# A minibinder against a mycothiol-dependent maleylpyruvate isomerase domain protein

Target sequence: MTVTDADLRLLSRATDGFGAVLARTDLTGDDASRCAGWTFRDVANHVLGGAIRYEHYFAGGDPAEVAWSRTHDHAGDDAAAAHRRLSAALDARIVGHRDSAITLHHPLADIDVPTLLVLRVQELVLHGWDIASVAAPAVAIDPELGAFLLERGAPVRALLRDHGALGPASDAGTSDAGDSLTARVLAAWGRGL

Starting design, a minibinder of 83 residues: SDEEIRRIIDRLAALVAEQFGPEGANVIRGAEGLMRRIIRRYPARFAAIARRGRPEDLTGMQRISLFDLLLVARDHQRRRRAQ

Computed backbone of the complex, before any changes:
């Protein structure tokens, strides 16, 4: 399976969307995100460090060599600029390997390039929501990205569950909240308990 | 407190053992100094995880946080062996 032009367009849109969230968010305080025990800055640093980790896997590197990225402050003084730089480096690797059959040694499981792309898109979209929805609880996930994460993401969610990285999909939303695309995406990817 | 942090470490190690296997618990417990530093830096995150009873009660981000601890602890152990 290859990475399509449509996949790359969606990756670019997700990257820009998260960048926009960072650009309008004050990361200097202790503001709590939707992730219990995580500040906005913690969530931002997780996504920024993720770009470093994912790029490292393309080099065939031992995941342990980038463990430092999990506890480092990548955001600095301009998180949106750090995001653009780190994402550009990762995206160049994805583009360069779009037709490659290489195996990426993710610490949870060996994955292919299309799977890594789905993981990156879900990180960008869902963590964007984890920050933006605090001030704007009704903020919606982009419909095209949401549909991608529901359908194309289903095998990746199964992989994550098999390795203990994702809990059961929530079906406990209210009847009116549980029918929206945003609510379905959130439930599928472990939000909304 | 130091006693509360020790209880958190023990709970995190138990959850890691249930989620990722018993060798992970040994790696966590063997890196106590590092675990104390990480918990002091992110106290709300790890206190919230430690209050959970079972892996199935954890959110996706809480599972990822346990995995992060395990990877950081393994890297710590690897670096010590190389010295």
């Amino acid at each position: 399976m290859t990475v399509t032009d449509a996949d790359l367009r969606l990756l670019s849109r997700a990257t820009d969307g998260f960048g926009a969230v960072l650009a309008r968010t004050d990361l200097t305080g202790d503001d709590a995100s939707r992730c219990a025990g995580w500040t906005f800055r913690d969530v931002a640093n997780h996504v920024l460090g993720g770009a470093i980790r994912y790029e490292h896997y393309f080099a065939g590197g031992d995941p342990a060599e980038v463990a430092w990225s999990r506890t480092h402050d990548h955001a600095g003084d301009d998180a949106a600029a750090a995001h653009r730089r780190l994402s550009a480096a990762l995206d160049a690797r994805i583009v360069g390997h779009r037709d490659s059959a290489i195996t990426l040694h993710h610490p949870l499981a060996d994955i292919d390039v299309p799977t890594l792309l789905v993981l990156r898109v879900q990180e960008l979209v869902l963590h964007g929501w984890d920050i933006a929805s605090v001030a704007a609880p009704a903020v919606a996930i982009d419909p095209e990205l949401g549909a991608f994460l529901l359908e194309r993401g289903a095998p990746v969610r199964a992989l994550l569950r098999d390795h203990g990285a994702l809990g059961p999909a929530s079906d406990a939303g209210t009847s009116d909240a549980g029918d929206s695309l945003t609510a379905r995406v959130l439930a599928a990817w472990g939000r909304g308990l | 407190s130091d006693e509360e942090i020790r209880r958190i470490i023990d709970r995190l190690a138990a959850l890691v053992a249930e989620q990722f296997g018993p060798e992970g618990a040994n790696v966590i417990r063997g890196a106590e100094g590092l675990m104390r530093r990480i918990i002091r830096r992110y106290p709300a995150r790890f206190a919230a995880i430690a209050r959970r009873g079972r892996p199935e009660d954890l959110t996706g981000m809480q599972r990822i946080s346990l995995f992060d601890l395990l990877l950081v602890a393994r890297d710590h152990q690897r670096r010590r062996r190389a010295q």

The target is a mycothiol-dependent maleylpyruvate isomerase metal-binding domain-containing protein from Mycobacteriales, and the sequence shown may be a single domain of it. All structures and binding outcomes here are computed, and none is measured.

The site combines several target loops (Cys35 to Trp38, Pro107 and Leu108, Gly164 to Gly167) with helical residues that include Asp42, Ala67, Arg70 and His127. The starting design meets it mainly through helix 5, with further contacts from helices 1 and 4. Each mutant is made from, and compared with, the working design, meaning the best design up to that point. Replacements are always in the binder.

## Helix 5 and its neighbours

Binding strength for the Asn26Asp, Met61Asp, Asp75Glu mutant is predicted to be far lower than for the working design. Before the change, binder Met61 rests against target Cys35, Trp38 and His127, binder Asp75 lies against target Ala67, and binder Asn26 has no stable contact. The mutant cannot be placed reliably on the target. A carboxylate is costly to bury among sulfur and aromatic side chains, so Met61Asp is a reasonable suspect, although the three effects are not separated.

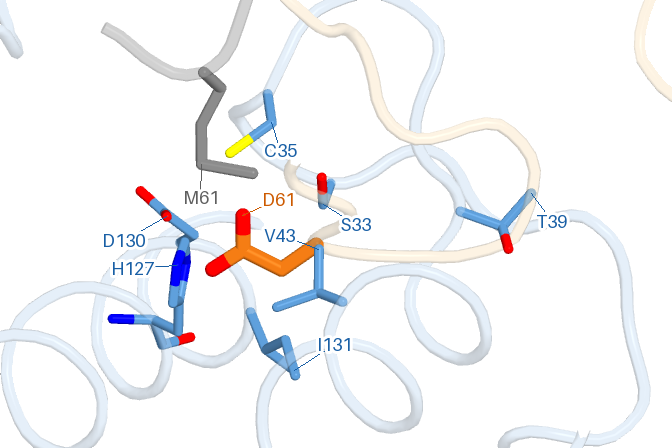
Met61Asp laid onto the earlier pose near target Cys35, Val43, His127 and Asp130, with the old side chain gray, the new one orange and target residues blue. These views use one predicted model apiece and draw its polar contacts as dashes; the text follows the consensus of the predictions, so the two can differ.

The predicted effect of Asp10Ala, Phe67Arg and Asp75Glu on target engagement is a large reduction. Binder Asp10 has no lasting contact, whereas binder Phe67 sits on target Pro107 and Leu108, a nonpolar surface well suited to an aromatic ring. No dependable pose is found for the mutant. Putting a charge on that surface may be the cause, but the other two replacements are present as well.

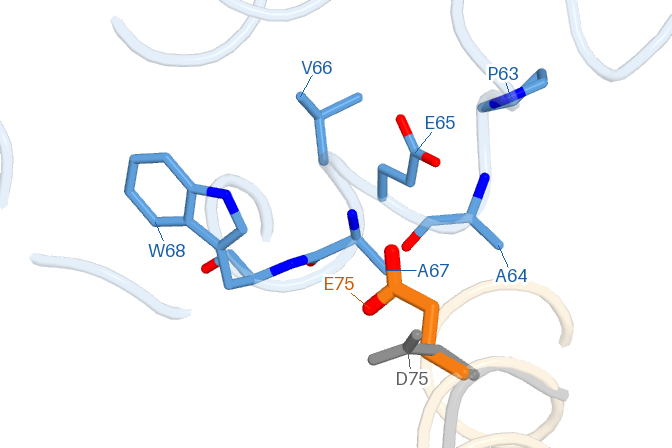
Asp75Glu laid onto the earlier pose beside target residues Pro63 to Trp68.

For Asp68Trp, the model expects binding to fall steeply. Binder Asp68 lies against target Arg70 and forms a salt bridge with it, and with tryptophan the complex is no longer predicted with confidence. This single replacement removes the negative charge and adds a bulky ring. Either could do the damage, and both suggest that a compact acid suits the space beside target Arg70.

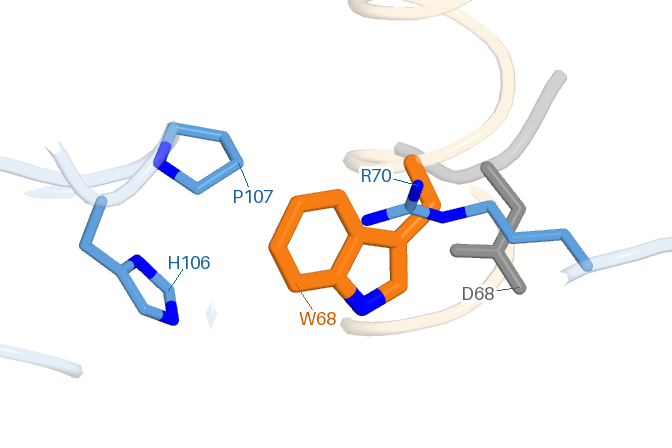
Asp68Trp with target Arg70, His106 and Pro107.

Met61Arg pushes predicted binding sharply downward. The contacts of binder Met61 with target Cys35, Trp38 and His127 give way to an uncertain pose. Arginine is long and flexible like methionine, but its charged tip needs water or polar partners. Together with the earlier aspartate mutant, this suggests that the pocket accepts charge of either sign poorly.

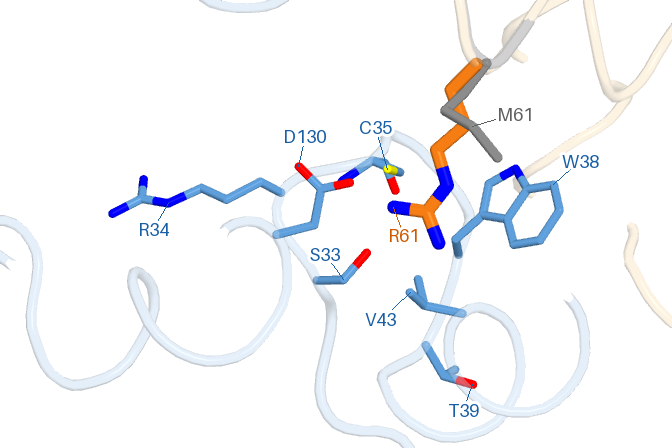
Met61Arg laid onto the earlier pose near target Cys35, Trp38, Val43 and Asp130.

With Met61Ala, predicted binding comes out weaker than for the working design. Binder Ala61 still touches target Cys35 and Trp38 but no longer reaches His127. Binder Arg45 gains packing against target Asp42, which evidently does not make up the difference. The loss is milder than with arginine, so a small nonpolar residue appears to preserve the pose while leaving the pocket underfilled.

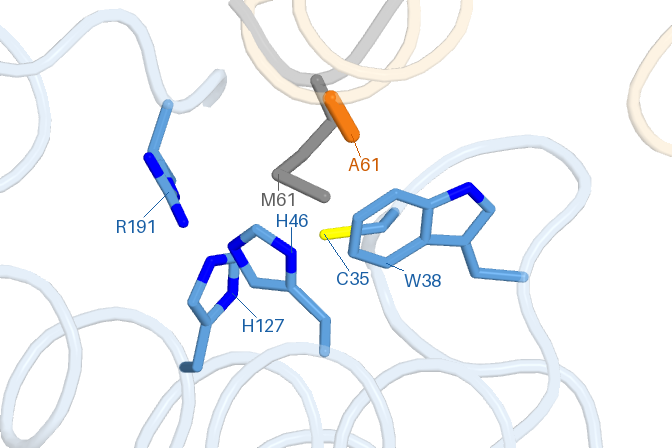
Met61Ala with target Cys35, Trp38, His46, His127 and Arg191.

Modelled binding strength for the Arg41Ile, Gly60Asn, Arg78Gly mutant is lower than for the working design. All three original residues only graze the target: binder Arg41 at target Thr71, binder Gly60 at target Ala165, and binder Arg78 at target Ala64 and Glu65. The mutant has no reliable pose, and such light contacts do not readily explain why. Asparagine may crowd a spot that glycine fits, or the new glycine may loosen helix 5.

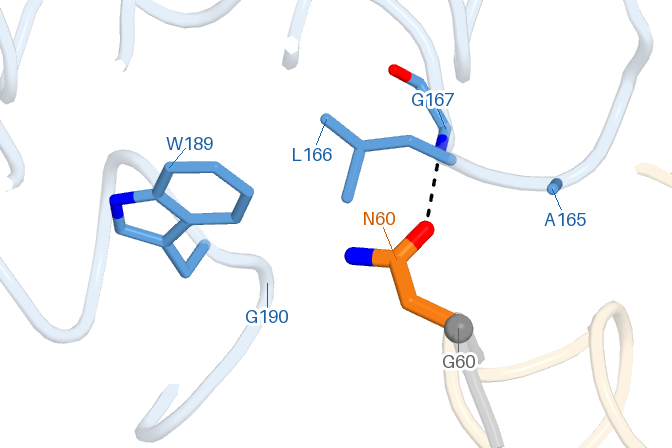
Gly60Asn with target Ala165, Leu166, Gly167, Trp189 and Gly190.

The computed effect of Val72Trp on target engagement is a marked reduction. Binder Val72 packs against target Arg70, one helical turn from binder Asp68, and the tryptophan mutant is not docked with any confidence. Tryptophan can stack favorably on arginine, but here there is probably too little room for the ring.

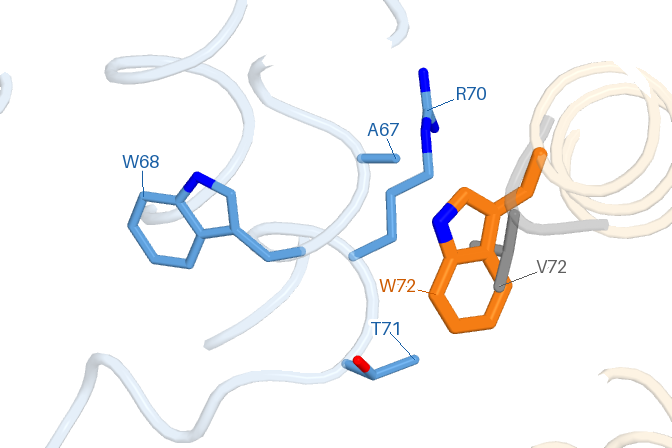
Val72Trp with target Ala67, Trp68, Arg70 and Thr71.

## The target loops around Ala36 and Gly164

For Gln19Arg, Gln62Leu and Ser65Asp together, the model expects binding to drop a long way. In the working design, binder Gln19 rests on target Gly164, while binder Gln62 and Ser65 brush target Ala36 and Trp38, respectively. No trustworthy pose remains after the change. An aspartate may be hard to accommodate beside the indole of target Trp38, and an arginine may fit the Gly164 loop poorly, but neither idea is tested alone.

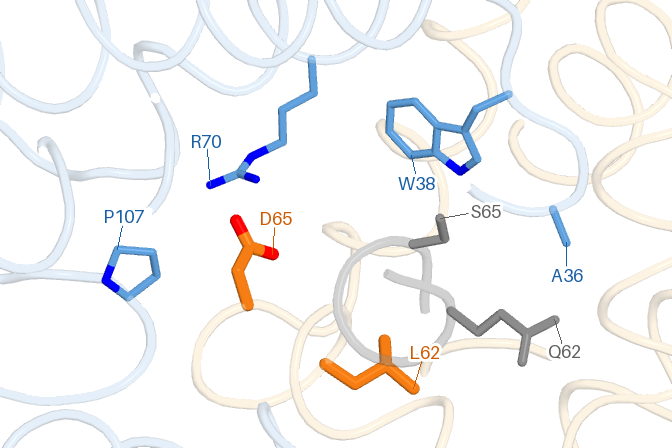
Ser65Asp and Gln62Leu laid onto the earlier pose near target Ala36, Trp38, Arg70 and Pro107.

Phe20Met, Arg45Thr and Arg63Tyr drive predicted binding far downward. Binder Arg45 lies across target Gly37 and Trp38 and forms a salt bridge with target Asp42. Binder Arg63 runs along target Ala165, Leu166 and Gly167, and binder Phe20 lightly touches target Leu108, His163 and Gly164. The mutant's placement is uncertain. Threonine cannot supply the salt bridge, and a rigid tyrosine may follow the loop less well than arginine, so there is more than one plausible cause.

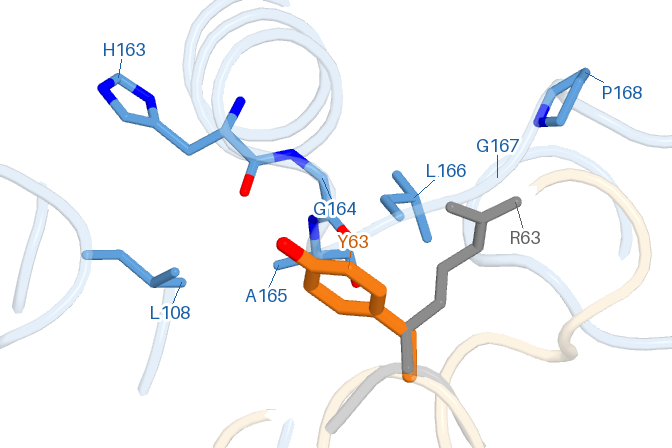
Arg63Tyr laid onto the earlier pose beside target Leu108 and the stretch from His163 to Pro168.

With Ala48Leu, predicted binding comes out stronger than for the working design. Binder Ala48, in helix 4, makes no consistent contact, whereas leucine reaches target Ala36. The longer nonpolar side chain probably covers a small hydrophobic surface that alanine leaves open. Ala48Leu is carried forward, and this mutant becomes the working design.

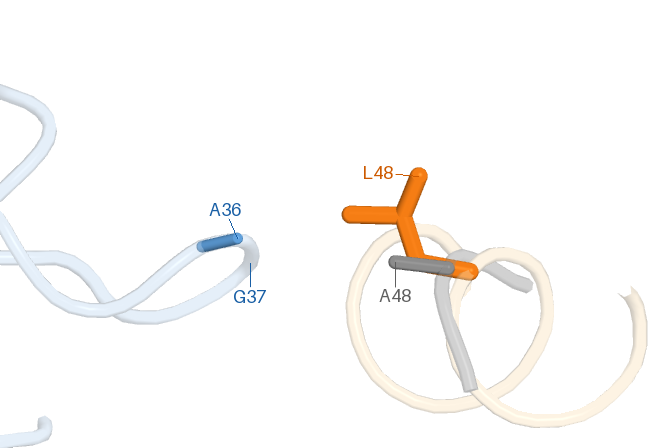
Ala48Leu with target Ala36 and Gly37.

## The C-terminal part of helix 5

Binding strength for the Asp75Glu mutant is predicted to be level with the working design. Binder residue 75 contacts target Ala64 and Ala67 as either acid, while elsewhere binder Arg63 loses its contact with target Gly167. The extra methylene keeps the charge and finds no new partner, and the working design is unchanged. This tolerance suggests that the two earlier mutants containing Asp75Glu suffered mainly from their other replacements.

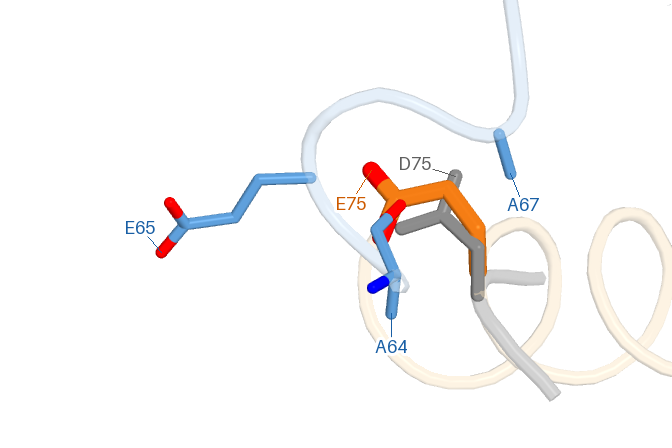
Asp75Glu with target Ala64, Glu65 and Ala67.

The predicted effect of Leu71Met, Asp75Glu and Gln77Glu on target engagement is an improvement. Binder Met71 keeps the contacts that leucine makes with target Arg70 and Pro107 and extends to target Pro63. Binder Phe67 now also touches target Arg70. Binder Glu75 stays on target Ala64 and Ala67, and binder residue 77 has no stable contact before or after.

The reach of an unbranched, flexible methionine is an attractive explanation, especially as Asp75Glu alone makes little difference. Leu71Met is not isolated, however, and Gln77Glu could act through overall charge or helix stability. All three replacements join Ala48Leu in the working design.

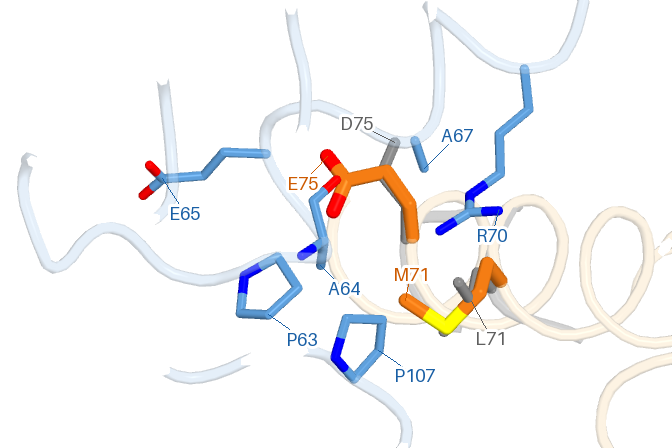
Leu71Met and Asp75Glu with target Pro63, Ala64, Glu65, Ala67, Arg70 and Pro107.

## Helices 1, 3 and 4 and the central contacts

For Tyr42His, Ala44Asn and Arg45Val, the model expects a large fall in binding. In the working design, binder Tyr42 packs against target Asp42, binder Ala44 skims target Gly37, and binder Arg45 covers target Gly37 and Trp38 while pairing with target Asp42. The mutant yields no convincing pose. Valine has neither the length nor the charge of arginine, which may explain the loss, although its two neighbours change too.

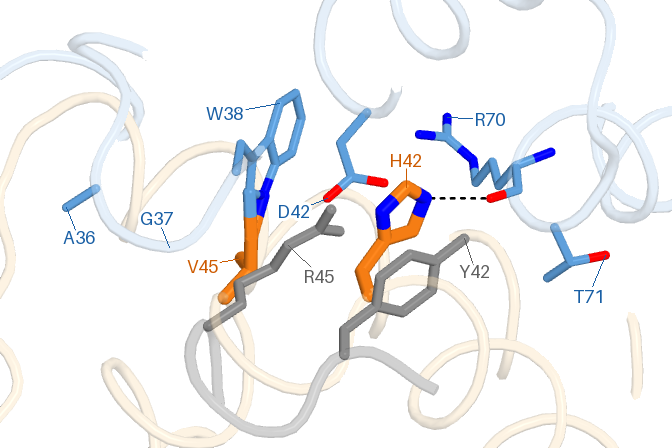
Arg45Val and Tyr42His with target Ala36, Gly37, Trp38, Asp42, Arg70 and Thr71.

Ile38Lys, Leu48Gln and Phe67Glu push computed binding steeply downward. Each exchanges a nonpolar contact residue for a polar or charged one. Binder Ile38 rests on target Thr71, binder Leu48 on target Ala36, and binder Phe67 on target Arg70, Pro107 and Leu108. The mutant has no well-defined pose, even though a glutamate could in principle pair with target Arg70. Lost hydrophobic packing is a likely reason, but it cannot be assigned to one position.

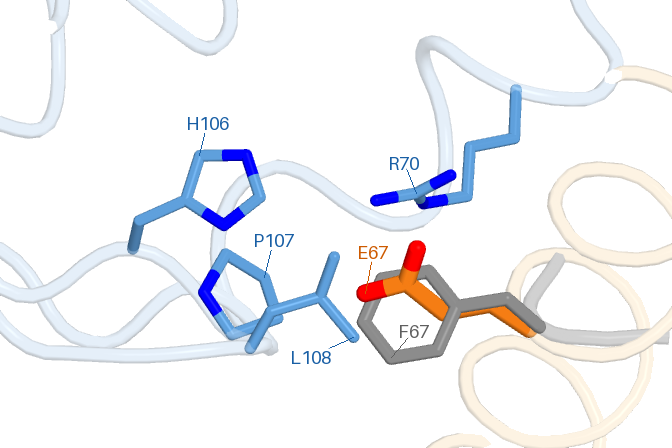
Phe67Glu with target Arg70, His106, Pro107 and Leu108.

With Ile8Thr, predicted binding comes out about equal to that of the working design. Binder residue 8, in helix 1, has no regular contact with the target as either isoleucine or threonine, which fits the neutral result. The replacement is not kept.

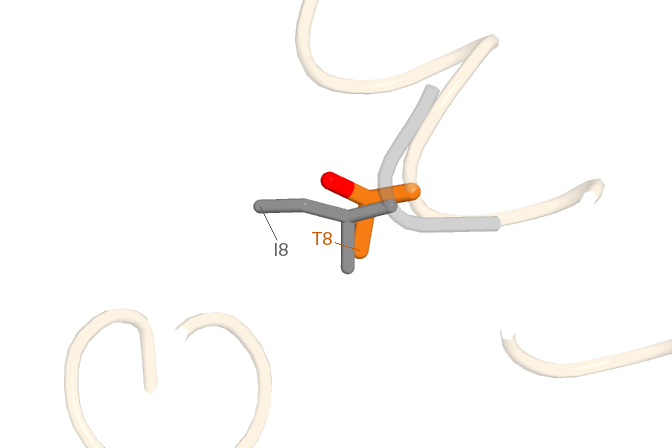
Ile8Thr, with no target residue close enough to be drawn.

Modelled binding strength for the Phe20Tyr mutant is on a par with the working design. Binder Phe20 packs against target Gly164, whereas tyrosine only brushes target His163 and Gly164. Meanwhile, binder Arg63 gains a hydrogen bond to the backbone of target Gly164. The looser packing and the new bond may offset each other, and the working design retains phenylalanine.

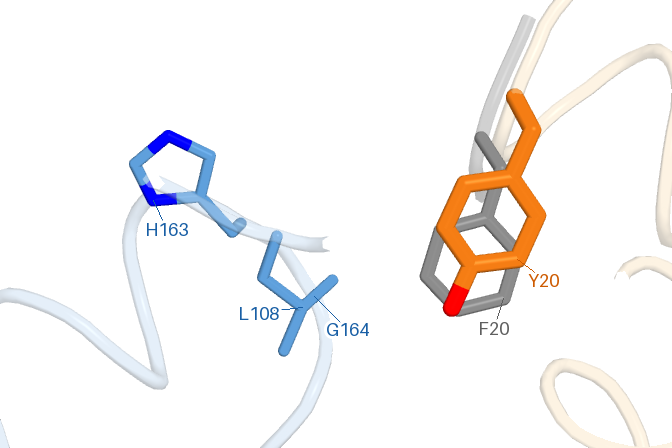
Phe20Tyr with target Leu108, His163 and Gly164.

The predicted effect of Arg45Met on target engagement is a severe reduction. Binder Arg45 contacts target Gly37, Trp38 and Asp42, and the methionine mutant has no credible pose. Methionine offers a long, flexible chain for packing but no guanidinium group, so the salt bridge to target Asp42 is probably what matters. This single replacement also makes the loss of Arg45 a sufficient explanation for the earlier threonine and valine mutants, without clearing their other changes.

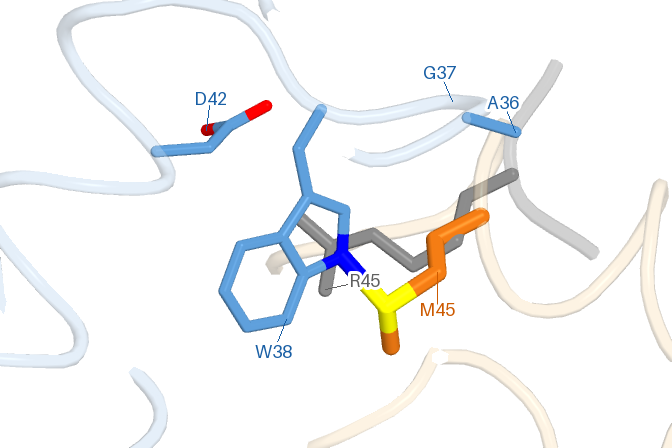
Arg45Met with target Ala36, Gly37, Trp38 and Asp42.

For Gln19Tyr, Tyr42Val and Arg45Ala, the model expects binding to fall sharply. In the working design, binder Gln19 packs on target Gly164 and hydrogen bonds to its backbone, while binder Tyr42 and Arg45 both engage target Asp42. The mutant cannot be positioned with confidence. Removal of the salt bridge could account for this, so little can be concluded about binder positions 19 and 42.

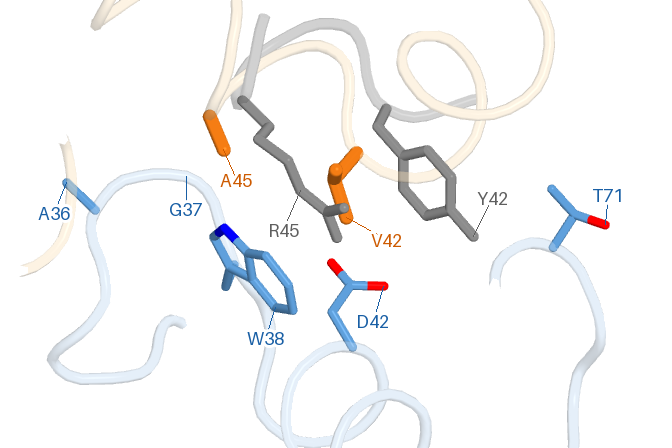
Arg45Ala and Tyr42Val with target Ala36, Gly37, Trp38, Asp42 and Thr71.

## The complete interface

The best design overall carries Ala48Leu, Leu71Met, Asp75Glu and Gln77Glu. It is predicted to bind far better than the starting design, and its interface is modelled with confidence.

Final sequence: SDEEIRRIIDRLAALVAEQFGPEGANVIRGAEGLMRRIIRRYPARFALIARRGRPEDLTGMQRISLFDLLMVAREHERRRRAQ

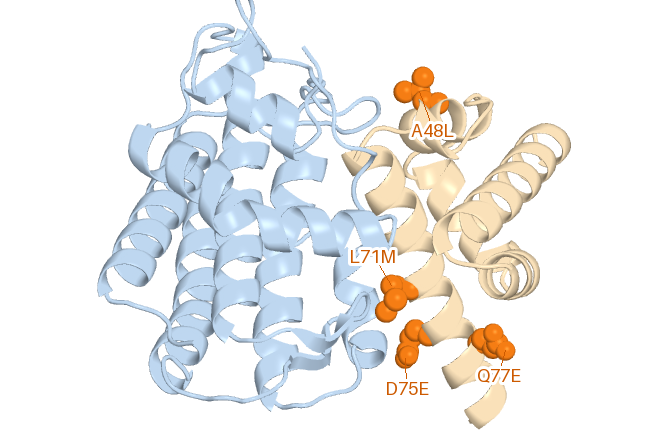
The whole final complex, with the target pale blue, the binder pale orange and side chains that differ from the start shown as orange spheres.

The predictions favor a binder that pairs two target charges: binder Arg45 with target Asp42, and binder Asp68 with target Arg70. Between and around these pairs, they favor nonpolar side chains of fitting size. Binder position 61 suits a long, uncharged methionine against target Cys35, Trp38, His46 and His127, and position 48 suits a leucine that reaches target Ala36. Binder position 72 appears to need a compact residue such as valine beside target Arg70.

Evidence from combined replacements is weaker, but it supports binder Phe67 on target Pro107 and Leu108 and binder Met71 reaching target Pro63. Binder Gln19 and Arg63 line the target's Gly164 loop, and binder Ser65 hydrogen bonds to target Trp38, though none is tested alone. Conservative changes at binder positions 20 and 75, and threonine at position 8, make little predicted difference.

The predictions argue against removing either salt bridge, charging or shortening binder residue 61, placing tryptophan at binder position 68 or 72, and, less certainly, putting a charge at binder position 67.